# Nanobody variants against a bacterial anti-sigma B factor antagonist

The site on this bacterial anti-sigma B factor antagonist poses a mixed chemical problem. Its helices present phenylalanine, cysteine and aliphatic side chains among polar groups, while an adjoining loop carries acids. A binder has to cover the greasy surface without stranding those polar groups away from water or a hydrogen-bond partner.

Target sequence: MGTQNRLAITEDLTIYHAMEQKERLVAALEMADGLELDLSQVGEIDTAGLQLLILVKREAARRDKALSIVAHSPAVRQTLDFCNLAAFFGDPVVITAHEQR

Starting nanobody: EVQLVESGGGLVQPGRSLTLSCAASGFTASSYLMGWYRQAPGKQRELVAAIMGGITIYADSVKGRFTISRDNAKNSIYLQMNSLRPEDTALYYCALLITAGGGGGFLGKLYWGQGTQVTVSS

A model of the two together, with the target as the first chain:
Amino acid sequence: MGTQNRLAITEDLTIYHAMEQKERLVAALEMADGLELDLSQVGEIDTAGLQLLILVKREAARRDKALSIVAHSPAVRQTLDFCNLAAFFGDPVVITAHEQR
Amino acid sequence: EVQLVESGGGLVQPGRSLTLSCAASGFTASSYLMGWYRQAPGKQRELVAAIMGGITIYADSVKGRFTISRDNAKNSIYLQMNSLRPEDTALYYCALLITAGGGGGFLGKLYWGQGTQVTVSS
């Protein structure tokens, strides 16, 4: 039960890649007890990319699996900080993110 | 030049409502985030609400009382503030982050308005 899958995303997290990236992320999540995302090479993230990350985090929680972002590009860091979502994705800074659907 | 123009602040009694507006201009982007932050005297600036595509995010202290909305045609956001309390007293800032399509110097930059004061007092 303690296996972790680490996945690096090298494409932009944008509407143009979102469906393929969703399929990859869900498949990676199924393969282990948790998923560690390396987003250090992500050059751009738009609102569709952010929505995808939130969706996959929620899906991990539904499956009782961990999901965390272990490395950030500047673009990803800035976007998560704007929305106060760093703690939501397991950032070591203790910040409470709040989400409403 | 990027400009964020807030309006709608004022002095109101507890339990009353206000609507804040923020119009953004002077940039080109296919994707951007907008939100409201506030800073009360002696406190750090905190997120109040953000809107991104079809998702809204609210601070716990305002859930159920505040509603953020966006008019994409006008690059504007609104904050409907109902059931105002004295602890909502703060300077409210509009914020903008361009996340895609902002070629040149706009992408990845964070912009702030000048703020609009909301004071809730008897």

All structures and outcomes here are computed predictions, and none has been checked by experiment. Numbering runs sequentially along each chain and follows no antibody scheme.

In the starting model, binder Leu33, Ala95, Leu97 and Leu110 surround target Phe82, whose backbone forms a hydrogen bond with binder Tyr37. The nanobody's CDR2 loop lies against target Leu50, Gln51, Ile54, Cys83 and Leu85, while CDR1 meets target Asp46 and Thr47. Each round mutates the template, meaning the best design so far, and is compared with it.

## Round 1: Y32R and I57A

With Y32R in CDR1 and I57A in CDR2, predicted affinity falls sharply. In the template, binder Tyr32 grazes target Thr47, and binder Ile57 rests on target Cys83 and Leu85. The variant cannot be placed reliably. Losing isoleucine's hydrophobic contact is a plausible cause, but the mutations are not separated. Neither is kept.

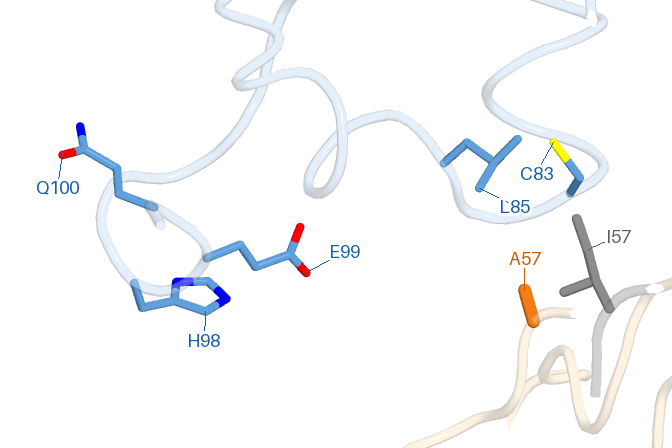
I57A near target Cys83 and Leu85, with the old side chain in gray, the new one in orange and target residues in blue. These views use one predicted model apiece and draw its polar contacts as dashes; a bond that most other predictions lack is treated as absent in the text.

## Round 2: A100R

A100R in CDR3 leaves predicted affinity about level. Alanine only brushes target Glu44 and Asp46, whereas arginine forms salt bridges with both and lies against Asp46. The cost of desolvating the charges and restraining a flexible side chain may cancel the attraction. The template keeps alanine.

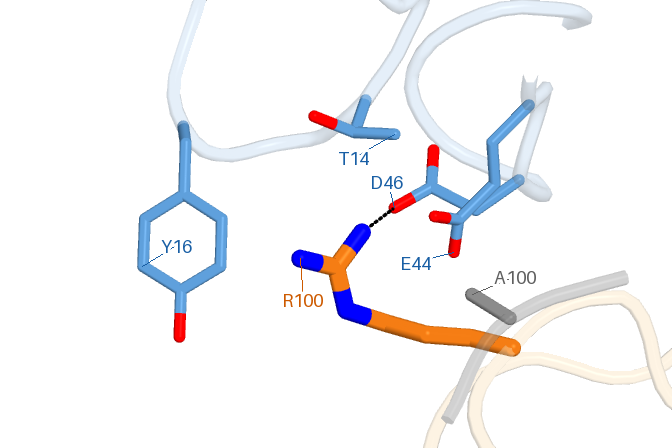
A100R beside target Glu44 and Asp46.

## Round 3: Y58N and T99V

The variant combining Y58N in CDR2 with T99V in CDR3 ranks lower and is dropped. Binder position 58 has no stable target contact in either form. Binder Thr99 lightly touches target Glu44 through Thr47 and also Thr79; valine loses the touches on Glu44 and Thr47. A hydroxyl may suit this polar patch better than a methyl, though either mutation could be responsible.

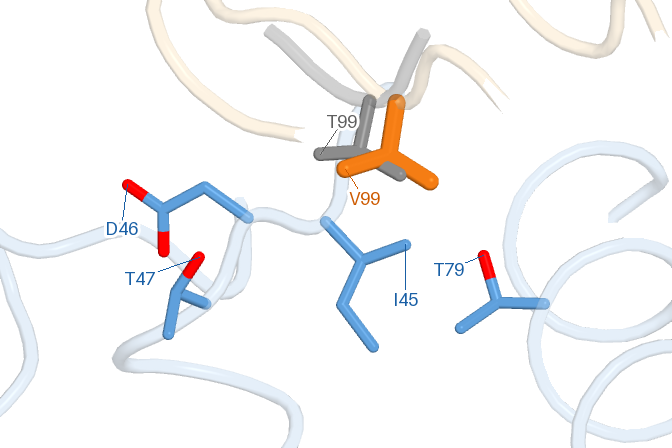
T99V with target Ile45, Asp46, Thr47 and Thr79.

## Round 4: I55Y

I55Y in CDR2 is predicted to bind about as well as the template. Isoleucine leans on target Gln51, while tyrosine instead reaches target Ile54 and Arg58, forming a hydrogen bond with the arginine. This looks like an even trade of contacts, and isoleucine stays.

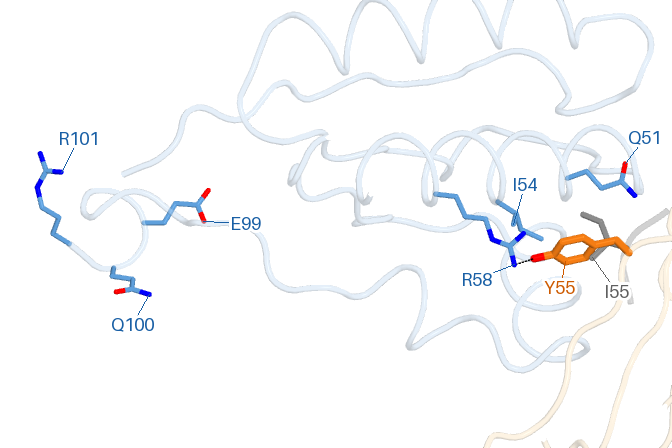
I55Y with target Gln51, Ile54 and Arg58.

## Round 5: L96V

L96V in CDR3 gives a poorer predicted binder. Leucine makes only marginal contact with target Phe82, yet the valine variant has no dependable binding geometry. That contact hardly explains the loss, so leucine may instead support the loop's shape. It is retained.

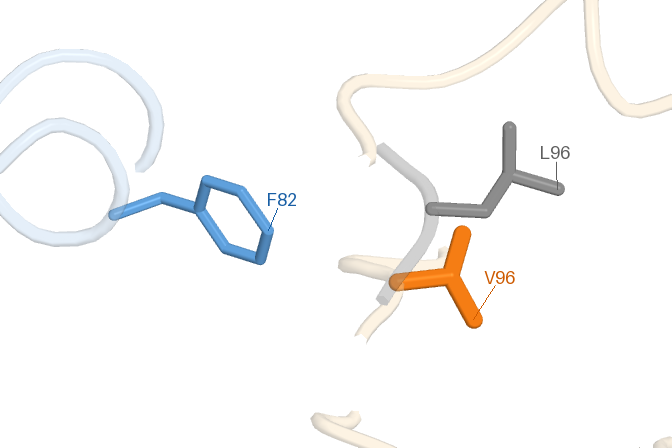
L96V near target Phe82.

## Round 6: L97G

Predicted affinity decreases steeply with L97G in CDR3. Binder Leu97 lies against target Gln78 and Phe82, and with glycine the model finds no convincing complex. Removing the side chain probably leaves a cavity and loosens the backbone. The template is unchanged.

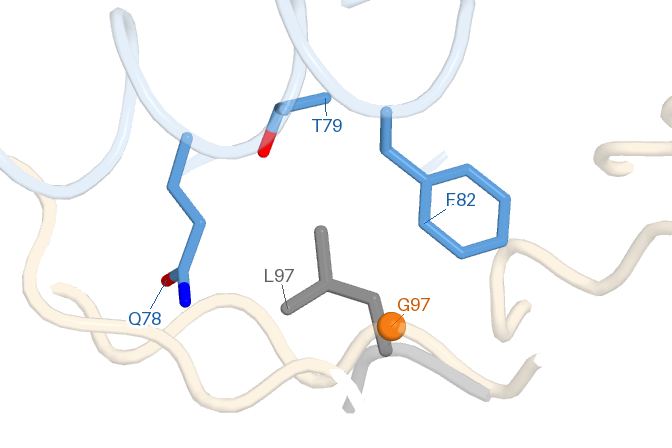
L97G laid onto the template's pose, with target Gln78, Thr79 and Phe82.

## Round 7: A95L

A95L, at the base of CDR3, ranks far lower and is discarded. Alanine's methyl group already meets target Phe82, and the leucine variant's placement is uncertain. Although leucine is more hydrophobic, there is probably no room for it beside the ring.

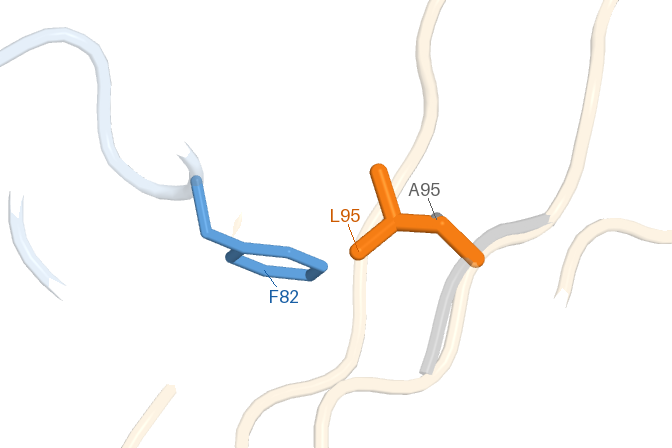
A95L beside target Phe82.

## Round 8: A50L and Y58F

Together, A50L and Y58F in CDR2 are predicted to bind worse. Binder Ala50 skims target Phe82, while leucine presses against both Phe82 and Cys83. Binder position 58 still makes no lasting contact. Nearby, binder Met52 gains packing with target Gln51, but binder Ile57 loses target Cys83. The added bulk may displace its neighbors, although the missing tyrosine hydroxyl could also matter. Neither mutation carries forward.

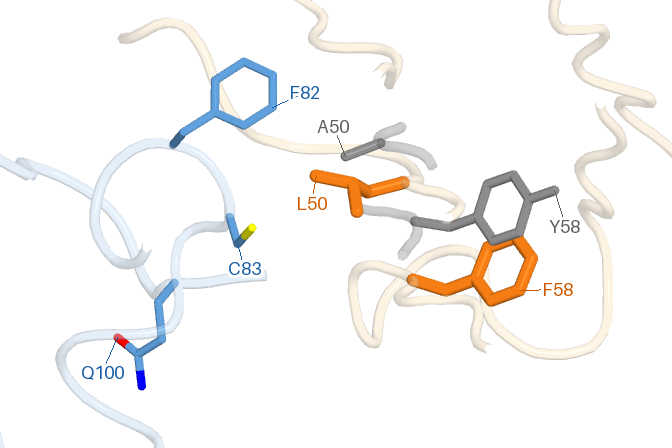
A50L and Y58F with target Phe82, Cys83 and Gln100.

## Round 9: M52T

With M52T in CDR2, predicted affinity rises. Methionine contacts target Leu50, Ile54 and Cys83, and its backbone forms a hydrogen bond with target Gln51. Threonine keeps only the Leu50 contact, so the contacts do not explain the gain. A shorter, less flexible side chain may simply be easier to accommodate. This variant becomes the template.

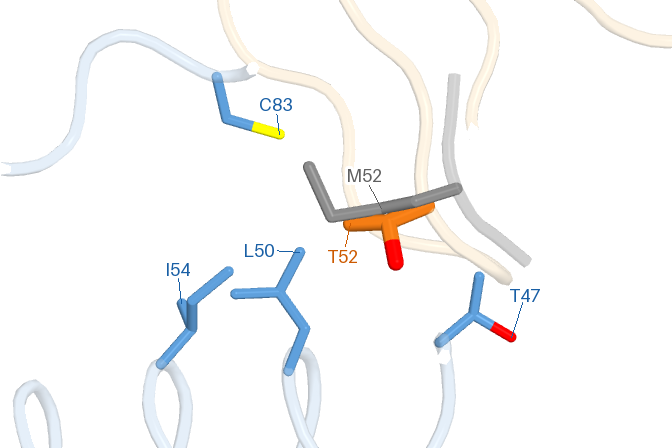
M52T among target Thr47, Leu50, Ile54 and Cys83.

## Round 10: L33I

L33I in CDR1 ranks about level with the template. Leucine touches target Thr47, Leu50 and Phe82, whereas isoleucine covers Phe82 and Cys83. Binder Leu97 picks up target Thr79 as binder Thr52 loses target Leu50. Moving the branch point seems to redistribute packing without net benefit, so leucine stays.

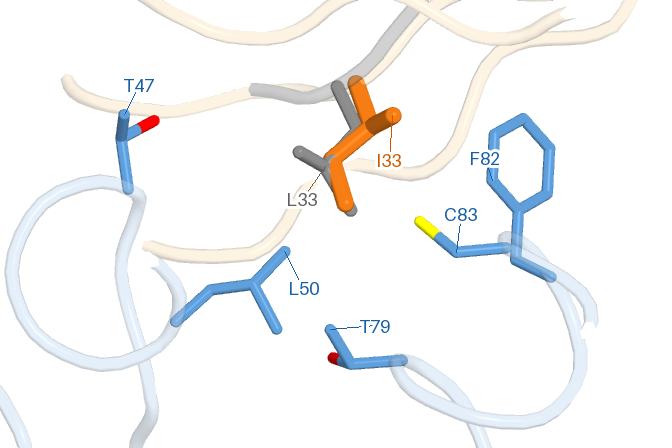
L33I with target Thr47, Leu50, Phe82 and Cys83.

## Round 11: S31G and Y32F

Pairing S31G with Y32F in CDR1 makes predicted affinity fall. Serine sits against target Asp46 and bonds to the backbone of target Thr47. Glycine forms a hydrogen bond to Thr47 through its own backbone but gives up Asp46. Either ring at binder position 32 only grazes Thr47, and binder Leu33 exchanges target Thr47 for Cys83. A looser CDR1 could account for the loss, but neither mutation is isolated. Both are dropped.

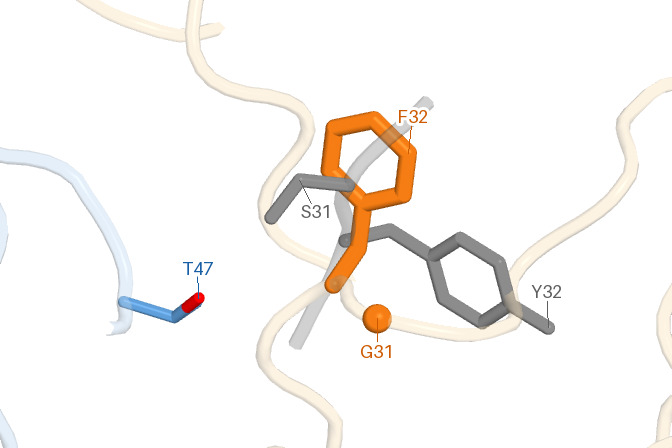
S31G and Y32F near target Thr47, with the old binder laid onto the new pose.

## Round 12: L97E

L97E in CDR3 is a much poorer predicted binder. Leucine's fit against target Gln78 and Phe82 gives way to a complex too uncertain to interpret. Burying a carboxylate beside a phenyl ring is likely to be costly. The template keeps leucine.

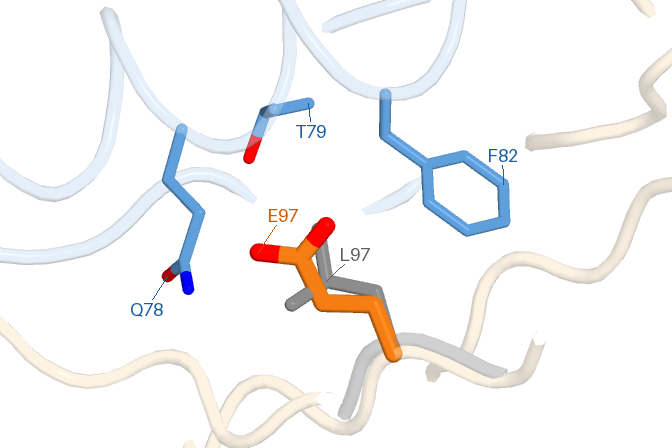
L97E laid onto the template's pose, beside target Gln78, Thr79 and Phe82.

## Round 13: L33W

L33W in CDR1 is predicted to bind far worse and is set aside. Leucine fits among target Thr47, Leu50 and Phe82, but no reliable arrangement emerges with tryptophan. Since isoleucine is tolerated here, the indole is probably too large.

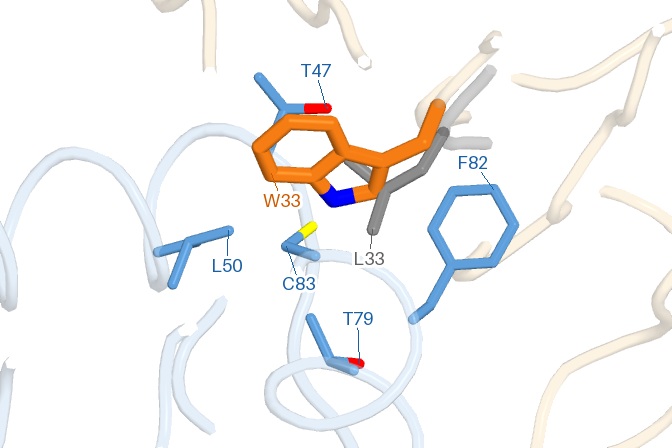
L33W among target Thr47, Leu50, Thr79, Phe82 and Cys83.

## Round 14: Y58E

Y58E in CDR2 brings a large decrease in predicted affinity. Tyrosine has no persistent target contact, yet the glutamate variant cannot be positioned with confidence. Direct contacts offer no explanation. An indirect role in supporting CDR2 would also fit the losses in rounds 3 and 8, though those involve other mutations. Tyrosine remains.

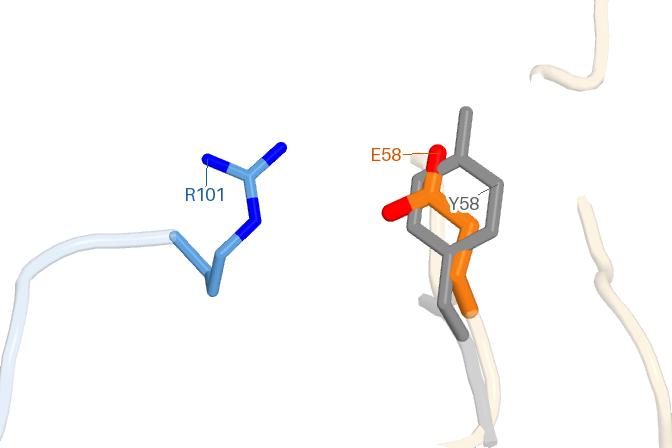
Y58E laid onto the template's pose, with target Arg101.

## Round 15: G53N and T56Q

G53N and T56Q, both in CDR2, leave predicted affinity essentially unchanged. Glycine's faint contacts with target Thr47 and Gln51 disappear with asparagine, and binder position 56 has no steady partner before or after. Binder Leu33 gains target Cys83, while binder Thr52 shifts from target Leu50 to Thr47. The new amides may simply face solvent. Neither is adopted.

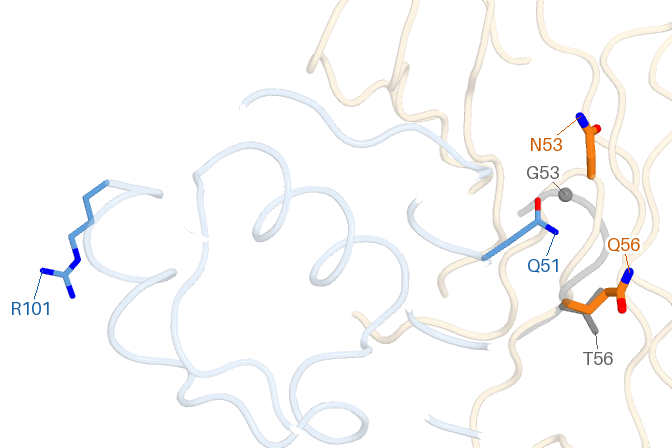
G53N and T56Q with target Gln51 and Arg101.

## Round 16: F106G

F106G in CDR3 gives a better predicted binder. Phenylalanine makes no sustained target contact, while glycine lightly touches target Gly43, Glu44 and Ala75. Binder Leu107 now settles against target Pro74 and Gln78, and binder Thr52 gains a hydrogen bond to target Gln51, although binder Ser31 loses its packing with target Asp46. Less bulk and more backbone freedom may let the loop approach the helix. F106G joins M52T in the template.

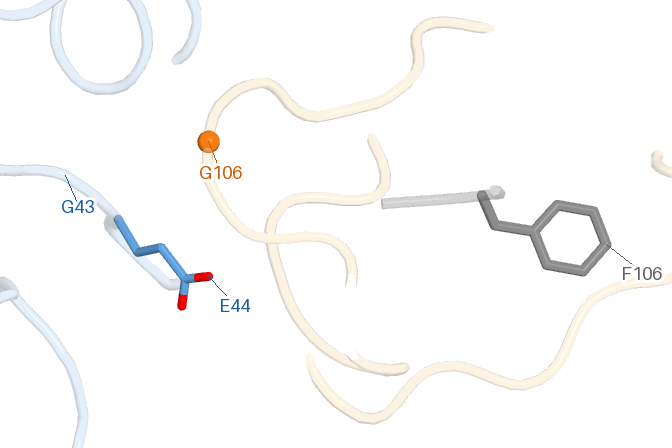
F106G near target Gly43 and Glu44, with the old binder laid onto the new pose.

## Round 17: L97Y

Predicted affinity holds roughly steady with L97Y in CDR3. Tyrosine preserves leucine's packing against target Gln78 and Phe82, extends it to Thr79, and forms hydrogen bonds with Gln78 and Thr79. Binder Thr99 also gains packing with target Asp46. The ring seems to supply the nonpolar surface that glycine and glutamate lack, while the new bonds may only replace bonds to water. Leucine stays.

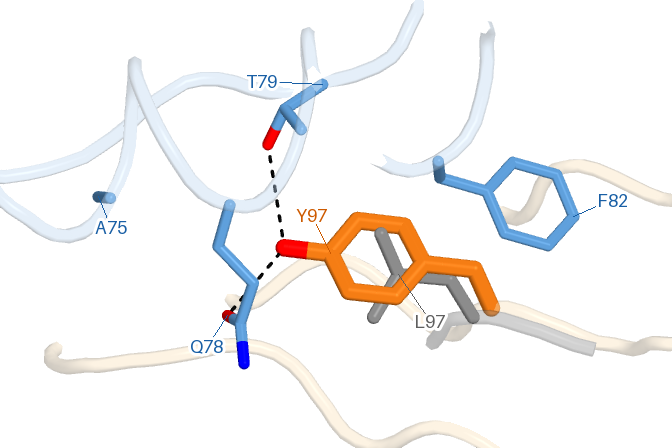
L97Y with target Ala75, Gln78, Thr79 and Phe82.

## Round 18: S31D and Y32R

With S31D and Y32R in CDR1, predicted affinity increases, and both enter the template. Aspartate keeps serine's hydrogen bonds to target Thr47 and adds packing against Thr47 and Asp46, despite sharing the latter's negative charge. Binder Arg32, like tyrosine, only brushes Thr47. Binder Ala100 gains a backbone-to-backbone hydrogen bond with target Ile45, and binder Leu107 reaches target Ala75.

Arginine might offset the repulsion between the acids, but neither mutation can be credited alone. Its presence here points toward I57A as the problem in round 1, although the backgrounds differ.

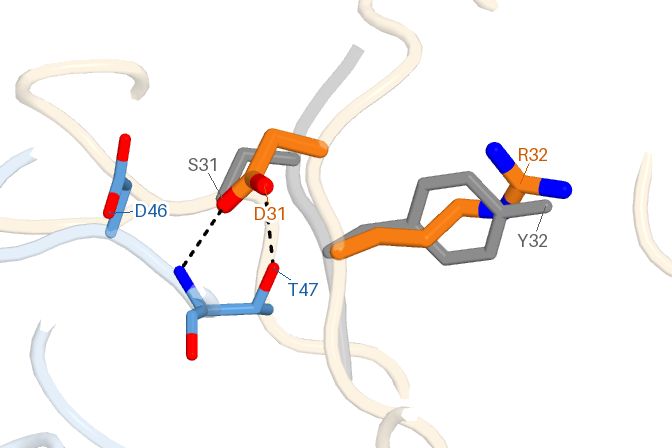
S31D and Y32R beside target Asp46 and Thr47.

## The highest-ranked design

The round 18 variant is the best of the series. It carries S31D, Y32R, M52T and F106G, ranks far higher than the start, and has a confidently predicted interface.

Final sequence: EVQLVESGGGLVQPGRSLTLSCAASGFTASDRLMGWYRQAPGKQRELVAAITGGITIYADSVKGRFTISRDNAKNSIYLQMNSLRPEDTALYYCALLITAGGGGGGLGKLYWGQGTQVTVSS

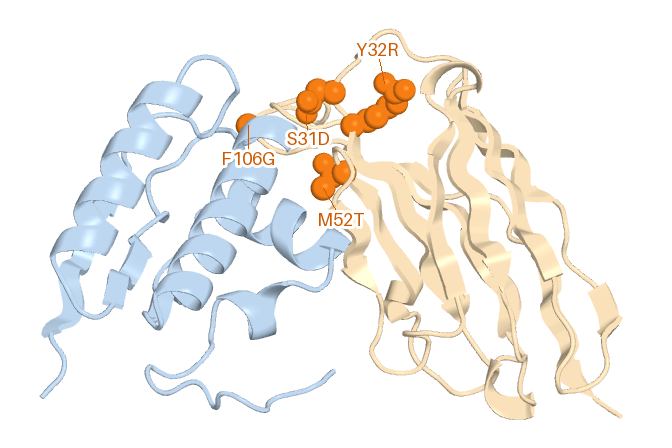
The whole final complex, with the target in pale blue, the binder in pale orange and side chains that differ from the start as orange spheres.

## What this target wants from a binder

The predictions favor a closely fitted hydrophobic enclosure for target Phe82, built from binder Leu33, Tyr37, Ala95, Leu97 and Leu110. Position 33 suits a medium aliphatic side chain, 95 a small one, and 97 a substantial uncharged one such as leucine or tyrosine. Binder Leu47 and Ile57 extend the nonpolar cover over target Cys83.

Around that core, the models favor compact residues and hydrogen bonds. Binder Thr52 bonds to target Gln51, and binder Asp31, introduced with Arg32, bonds to target Thr47. The backbones of binder Ala100 and Gly108 engage target Ile45 and Gln78 respectively, and glycine at binder position 106 accompanies closer packing of Leu107 against the helix.

The predictions argue against crowding the core at binder positions 33 and 95, and against emptying position 97 or making it acidic. They also favor keeping binder Tyr58 and Leu96, despite their scant direct contact. Extra salt bridges or hydrogen bonds, as offered by binder Arg100, Tyr55 and Tyr97, do not by themselves raise predicted affinity.